A lone tyrosine, set in a loop beside helices rich in leucine, alanine and charged side chains, is the only aromatic residue at this site on a DJ-1/PfpI family protein from Pseudomonadota. The binder is a helical minibinder of 77 residues. Every structure and binding outcome here comes from computation, not from experiment.

Target sequence: MKIQMLVYPGMTLLDLVGPLQTWARWPDGELQFVWKTPGPVPTDAGLSVVATTTFADAWPDPDILFAPGGLDGTFALITDNETIDFLASRGERAAWVTSVCTGAHLLGAAGLLKGYRAATHWYLLDELALFGATPSAERYVIDRNRATGGGVTAGIDFGLALAAEILGEPHARAVQLGMQYSPQPPFQSGTPAEAQPQTVTQVRERFQSNGRDQMLATALTRAAARLSA

Starting binder, the first running best: SKVAILLQVFILFVRRMKDHEQAKKRMEAQLSDVEDGKDPEFSEDEAKKLAELIKEILKVKTEDEMLAKLAELRDAN

Structure prediction before any mutation:
């Protein structure tokens, strides 16, 4: 079982390690953490992961291709042709094309979500339609061989669901128990529908800050225009 | 066109903001960048066209009018 996970500067660490932890104990599992160069890759959490494999050395036909999301790091990357072309080439041959959070926007920019239902983080859900996807507000979506998790912690739910699809539900239930995955959040503020209106406003303002909305508009326009050409 | 794609991106951001004054500020910032030649994605002709379109969009008084105007201009381009 060949599991190929993109890593890149500024990605959200939990987007990667959530699904990774649900897949890490698979029998006969092999992992690649792929970037342009080997070695430390800074995340958005103040901790680096280690890229083990370059794009040139990566498997051409992984069983699972996985893209994590982020914000500034993701939307800097979405216009980087080397990375988007890597995702496109591997996604064409991968048995499963997968993401968490705004990793779906990277897959979208690579042309891998045209005509598919897909999930992502609630903040940028509708923007998936720029890439020909049907945005879905579900916590994760499995549509044929595209499997997309929603925002951040949805990667654990998605990882277990994909484990059930590939290795069977008895295996995935054992993984869930081994992780003690039975969450009890202390309050109900995980989606805009659950959160208080002023909390939603505050979080949106934070995501828009420091010129980010301009950077996102430019990046999304350029990526969508390239795909349409 | 790239102009139409950007107008679609604006529609999505305006609906997400749910605040007409923030949407105006976003449009004003884009207008400033376009008129100053700071957006390398657009040719001179595209930038002039976009600047004119944004000025029309800024004339409206409500979020609903802004979304309707954005959609009209997107479809025309």

## Variant 1: position 29

In terms of predicted binding, p.Ala29Gly is neither a gain nor a loss relative to the running best. Neither alanine nor glycine at this helix 2 position keeps a steady contact with the target. Binder Arg26 stops touching target Asp213, at no evident cost. The starting design stays.

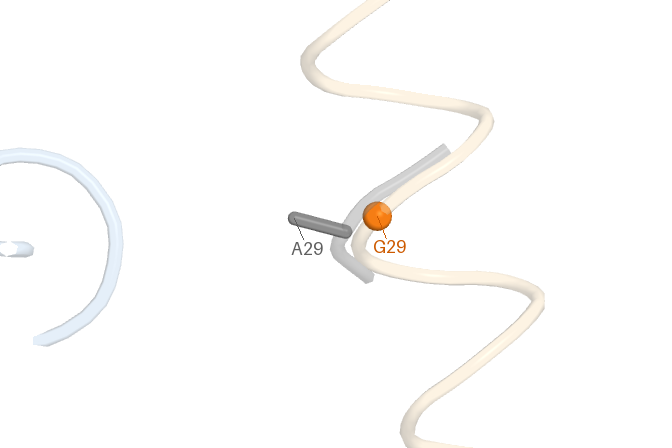
The p.Ala29Gly swap, with no target residue near enough to draw; close-ups show the old side chain in gray, the new in orange and target residues in blue. The close-ups each come from a single predicted structure, whose polar contacts are dashed; the text goes by what most predictions agree on, which may be fewer bonds.

## Variant 2: positions 9 and 13

The binder with p.Val9Met and p.Phe13His is expected to bind less avidly than the running best. In helix 1, binder Val9 rests against target Leu130 and Ala217, and binder Phe13 against target Asp213, Leu216 and Ala217. The variant cannot be placed reliably, so its contacts are unknown. A longer chain and a more polar ring may fit this largely nonpolar patch poorly, but their effects cannot be separated. Both are dropped.

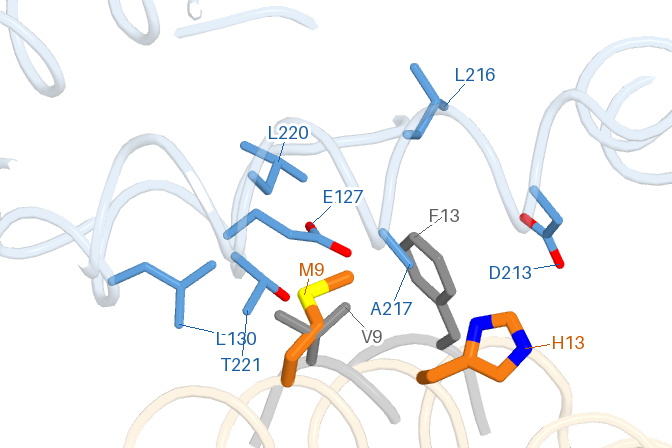
The p.Val9Met and p.Phe13His swaps, with target Leu130, Asp213, Leu216 and Ala217.

## Variant 3: position 16

For p.Arg16Lys, the prediction is that binding improves. Like arginine, the lysine in helix 1 lies against target Tyr123, hydrogen-bonds to its backbone and forms a salt bridge with target Glu127. A backbone hydrogen bond to target Arg204 disappears. The smaller charged group may fit more easily, though the contacts alone do not explain the gain. Lys16 joins the running best.

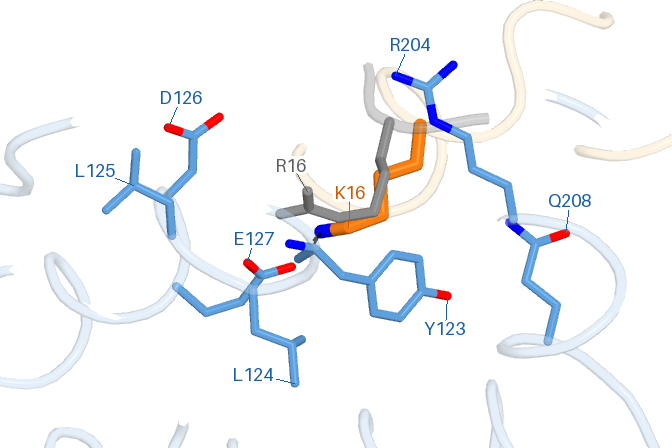
The p.Arg16Lys swap, with target Tyr123, Glu127, Arg204 and Gln208.

## Variant 4: position 39

In modelled binding, p.Asp39Leu is a large improvement over the running best. The aspartate in this binder loop has no lasting partner, whereas leucine lies against target Arg222. Arginine has a hydrocarbon stem beneath its charge, which may be why a nonpolar neighbor suits it.

Binder Val9, Phe13 and Ala29 also pick up target Thr221, Leu220 and Gln214, respectively. Meanwhile, binder Ile5 leaves target Thr221 and Ala225, and binder Leu12 leaves target Asp126. Some of the gain may come from this resettling. Leu39 is carried forward.

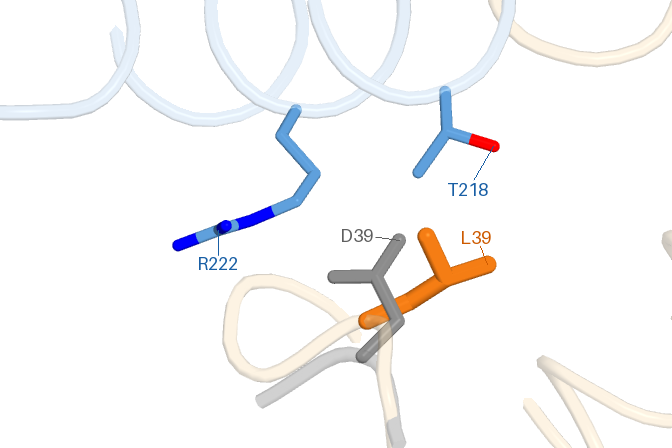
The p.Asp39Leu swap near target Thr218 and Arg222, with the old binder laid onto the new pose.

## Variant 5: positions 6 and 13

The binder with p.Leu6Phe and p.Phe13Asp is predicted to bind about as avidly as the running best. Binder Phe6 touches target Thr221, as leucine does. Binder Asp13 gives up the ring's packing against target Glu127, Asp213, Leu216, Ala217 and Leu220, and puts a like charge near that glutamate.

These contacts do not readily explain a tie. There may be compensation, as binder Leu12 regains target Asp126 and binder Gln30 hydrogen-bonds to target Thr218, although binder Lys16 loses its hydrogen bond to target Tyr123. Neither swap is kept.

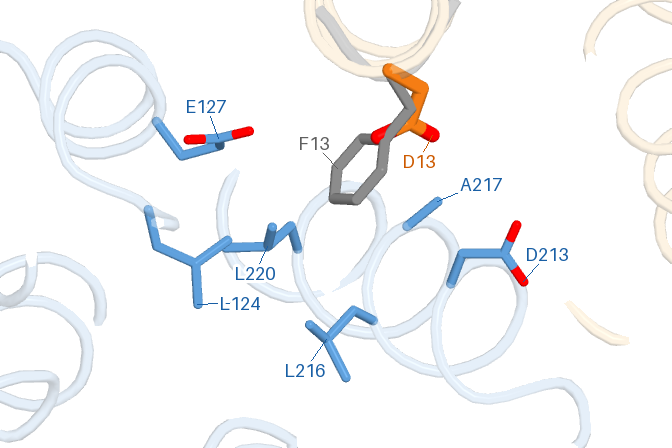
The p.Phe13Asp swap, with target Glu127, Asp213, Leu216, Ala217 and Leu220.

## Variant 6: position 6

The computed consequence of p.Leu6Glu is that binding worsens sharply. Glutamate still touches target Thr221 and even adds a hydrogen bond to it. However, binder Val9 and Phe42 lose target Thr221 and Ala225, respectively, and binder Asp33 loses its hydrogen bond to target Gln214. Stripping water from a carboxylate here plausibly costs more than the new bond repays. The swap is set aside.

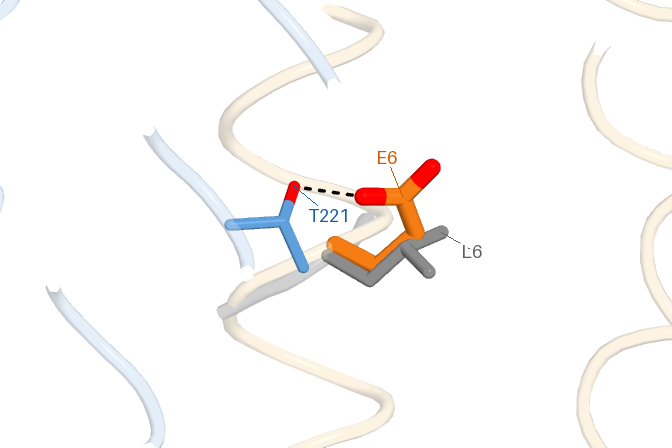
The p.Leu6Glu swap beside target Thr221.

## Variant 7: positions 5 and 30

In terms of predicted binding, p.Ile5Phe with p.Gln30Tyr is a long step backward from the running best. Binder Ile5 touches target Ala224, and phenylalanine extends that reach to target Leu130 and Ser228. In helix 2, binder Tyr30 trades glutamine's hydrogen bond to target Gln214 for packing against Gln214 and Ala217.

New hydrogen bonds form elsewhere, but binder Lys16 comes close to the like charge of target Arg204. The rings may be too bulky for the helices to seat well, though neither can be singled out. Both are discarded.

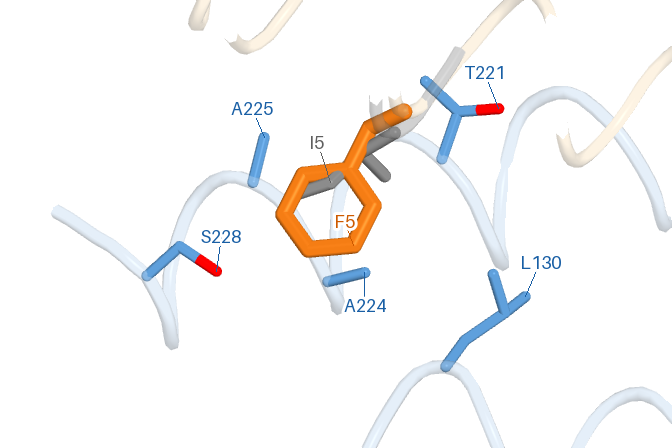
The p.Ile5Phe swap, with target Leu130, Ala224 and Ser228.

## Variant 8: positions 29 and 63

The binder with p.Ala29Gly and p.Glu63Lys is expected to bind more avidly than the running best. Where binder Ala29 leans on target Gln214, glycine makes a backbone hydrogen bond to it, perhaps through a closer approach. Binder Met17 now meets target Asp213, and binder Gln22 and Gln30 hydrogen-bond to target Gln208 and Thr218, respectively.

Binder position 63, in helix 4, has no steady target contact with either charge. Glycine alone is neutral in variant 1, but on a different background, so the credit stays with the pair. Both swaps are carried forward.

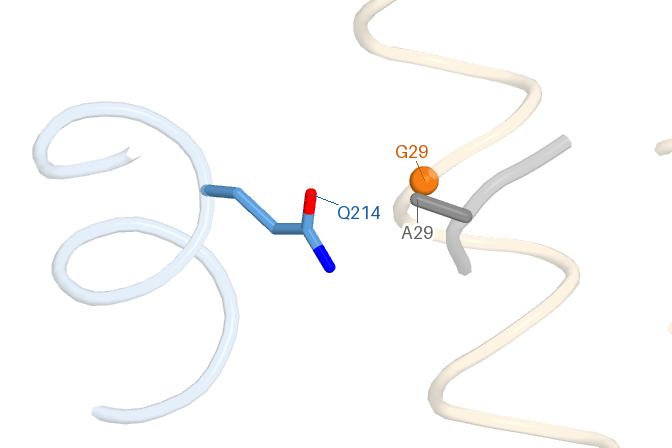
The p.Ala29Gly swap beside target Gln214.

## Variant 9: positions 2 and 26

For p.Lys2Gln with p.Arg26Lys, the prediction is that binding worsens greatly. Binder Gln2 loses the contact that lysine makes with target Ala225. Binder Arg26 forms a salt bridge with target Asp213 and a hydrogen bond with target Gln214, while its replacement only rests against Asp213. Arginine's broad guanidinium group can probably span these neighbors as lysine cannot, though either swap may contribute to the drop. The running best stands.

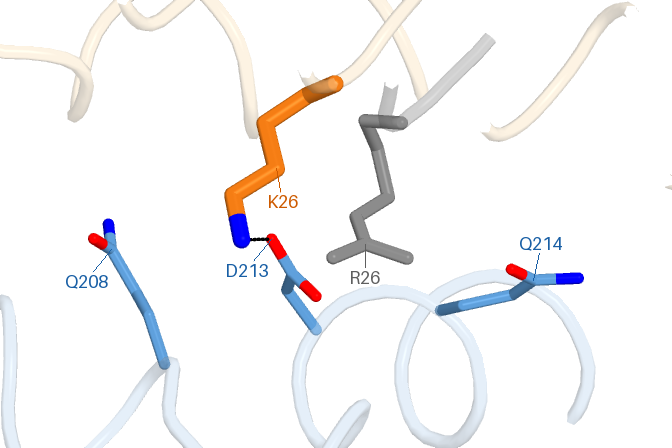
The p.Arg26Lys swap, with target Gln208, Asp213 and Gln214.

## Variant 10: position 6

In modelled binding, p.Leu6Ala is an improvement over the running best. Alanine only grazes target Thr221, which leucine sits against, yet binder Val9 gains target Leu220 and binder Phe13 gains target Leu124. Trimming the side chain may let helix 1 settle more snugly. Size is unlikely to be the whole story, since phenylalanine here is tolerated in a pair while glutamate does badly. Ala6 joins the running best.

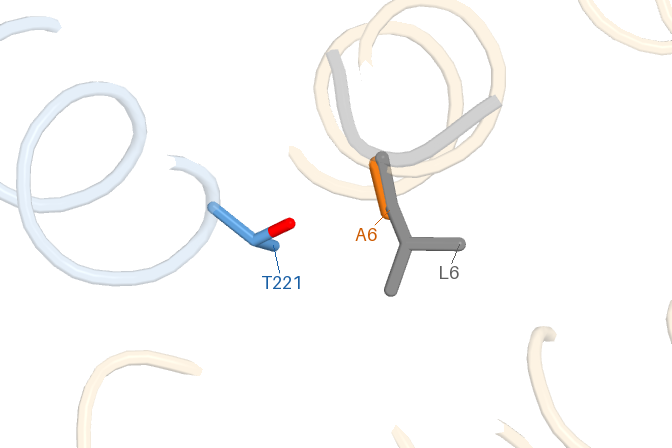
The p.Leu6Ala swap beside target Thr221.

## Variant 11: position 38

The binder with p.Lys38Arg is predicted to bind about as avidly as the running best. From this binder loop, either side chain merely brushes target Thr218 and Arg222. Keeping the same charge at the rim of the interface appears to change little. Lys38 stays.

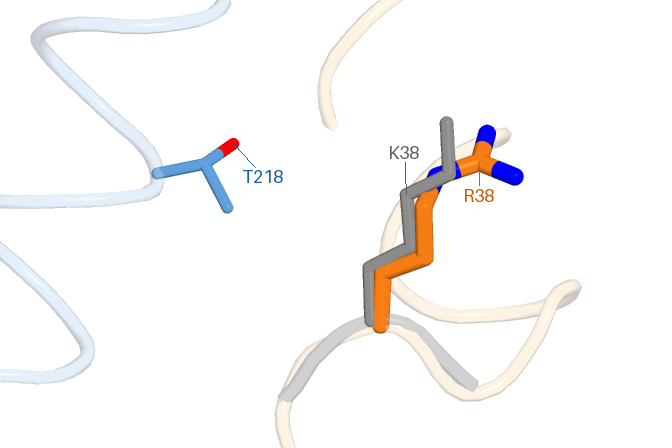
The p.Lys38Arg swap near target Thr218.

## Variant 12: position 42

The computed consequence of p.Phe42Tyr is that binding holds. Both rings reach from the binder loop to lie against target Thr221 and Ala225. The ring seems to supply the contact, and the added hydroxyl finds no hydrogen-bond partner on the target. Phe42 is retained.

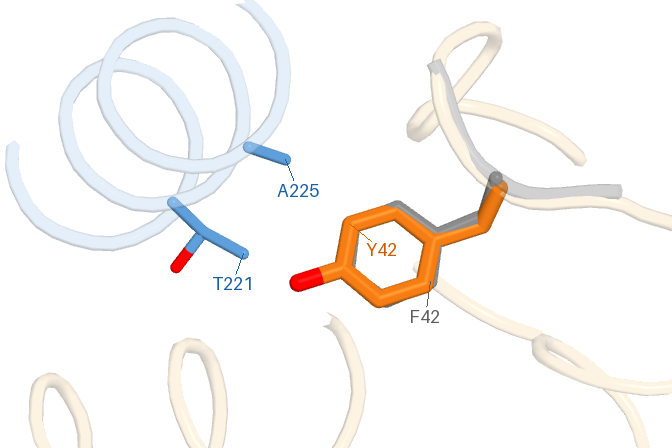
The p.Phe42Tyr swap, with target Thr221 and Ala225.

## Variant 13: position 18

In terms of predicted binding, p.Lys18His is neither a gain nor a loss against the running best. The binder's loop lysine makes only glancing contact with target Glu205, and histidine makes none that lasts, so there is probably little to lose. The swap is not adopted.

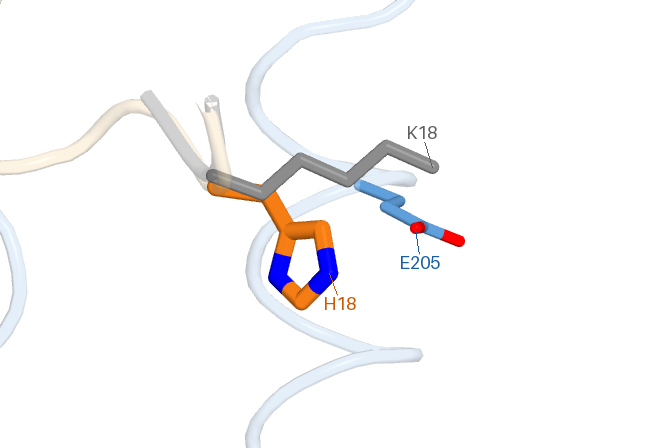
The p.Lys18His swap near target Glu205.

## Variant 14: positions 12 and 13

The binder with p.Leu12Arg and p.Phe13Lys is expected to bind far less avidly than the running best. Binder Leu12 covers target Glu127 and Leu130, while binder Phe13 nestles among target Leu124, Asp213, Leu216, Ala217 and Leu220. No trustworthy arrangement emerges for the variant. Adjacent positive charges probably suit this leucine-rich surface poorly, despite the acids nearby, but neither swap is tested alone. Both are dropped.

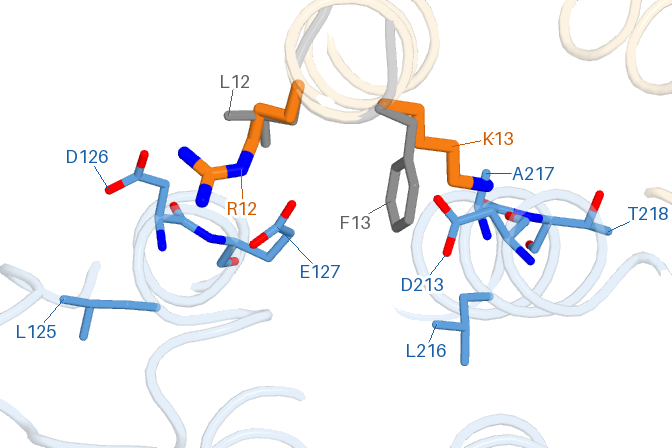
The p.Leu12Arg and p.Phe13Lys variant laid onto the earlier design's pose, with target Glu127, Asp213, Leu216 and Ala217.

## Variant 15: positions 16 and 41

For p.Lys16Asn with p.Glu41Gln, the prediction is that binding worsens steeply. Binder Asn16 hydrogen-bonds to target Tyr123 and Arg204 but lacks lysine's salt bridge to target Glu127. Binder Gln41 loses glutamate's salt bridge to target Arg222 and its packing against Arg222 and Arg226.

The binder also shifts, its Ile5 gaining target Leu130 and Thr221 as its Val9 leaves target Leu130 and Leu220. Removing charge pairs at separate parts of the site may loosen its positioning. Neither swap is kept.

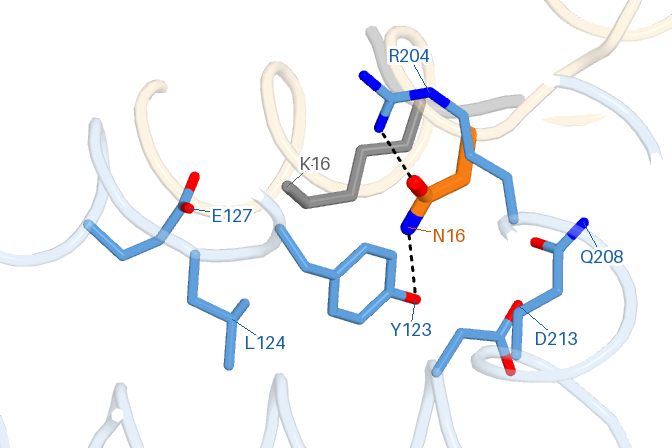
The p.Lys16Asn swap, with target Tyr123, Glu127, Arg204 and Gln208.

## Variant 16: position 9

In modelled binding, p.Val9Thr is about level with the running best. Threonine keeps valine's contacts with target Leu130 and Ala217 but not those with target Leu220 and Thr221. Binder Leu39 also parts from Thr221. The similar branched shape may preserve enough of the fit despite the hydroxyl. Val9 stays.

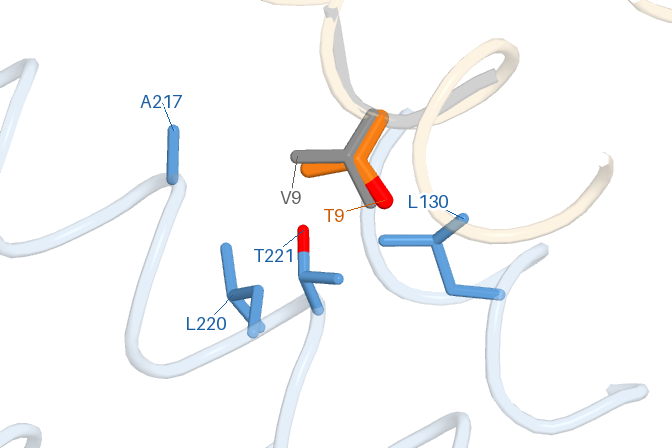
The p.Val9Thr swap, with target Leu130, Ala217, Leu220 and Thr221.

## Variant 17: position 41

The binder with p.Glu41Thr is predicted to bind less avidly than the running best. The binder's loop glutamate lies against target Arg222 and Arg226, forming a salt bridge with the former. Short, neutral threonine holds neither, and binder Phe42 loses target Ala225. This single swap suggests that reach and negative charge matter here, consistent with variant 15. Glu41 is retained.

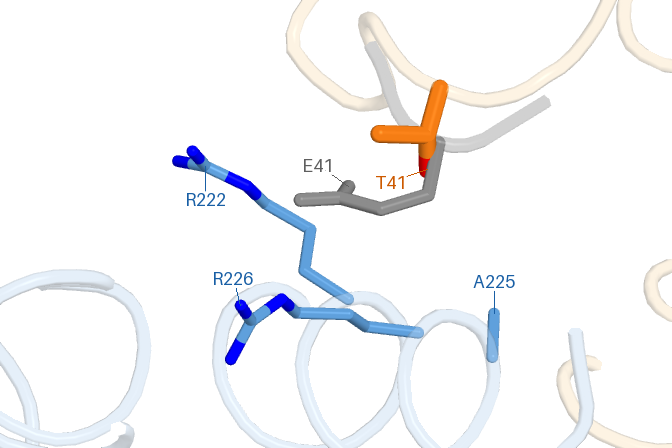
The p.Glu41Thr swap, with target Arg222, Ala225 and Arg226.

## The overall best

Variant 10 ranks highest, with predicted binding far better than that of the start. It carries p.Leu6Ala, p.Arg16Lys, p.Ala29Gly, p.Asp39Leu and p.Glu63Lys.

Final sequence: SKVAIALQVFILFVRKMKDHEQAKKRMEGQLSDVEDGKLPEFSEDEAKKLAELIKEILKVKTKDEMLAKLAELRDAN

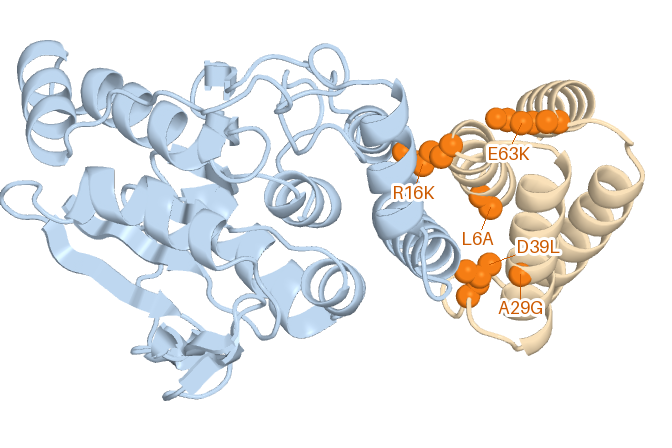
The whole final complex, with the target in pale blue, the binder in pale orange and side chains that differ from the start as orange spheres.

## What this target wants

The predictions favor a mostly nonpolar face on binder helix 1, with Ile5, Val9, Leu12 and Phe13 covering the target's leucines and alanines. Threonine is tolerated at binder position 9, and alanine does best at position 6. Binder Phe13 packs widely, although one paired variant ties without it.

Around that face, they favor complementary charges: binder Lys16 by target Tyr123 and Glu127, binder Arg26 by target Asp213 and Gln214, and binder Glu41 by target Arg222 and Arg226. In the binder loop, they favor leucine at position 39 against target Arg222, and accept phenylalanine or tyrosine at 42. Binder Gly29, Gln30 and Asp33 supply hydrogen bonds around target Gln214.

The predictions argue against glutamate at binder position 6 and against removing the acid at 41. On the evidence of paired swaps only, they also disfavor rings at 5 and 30, methionine at 9 with histidine at 13, positive charges at 12 and 13, glutamine at 2 with lysine at 26, and neutral amides at 16 and 41.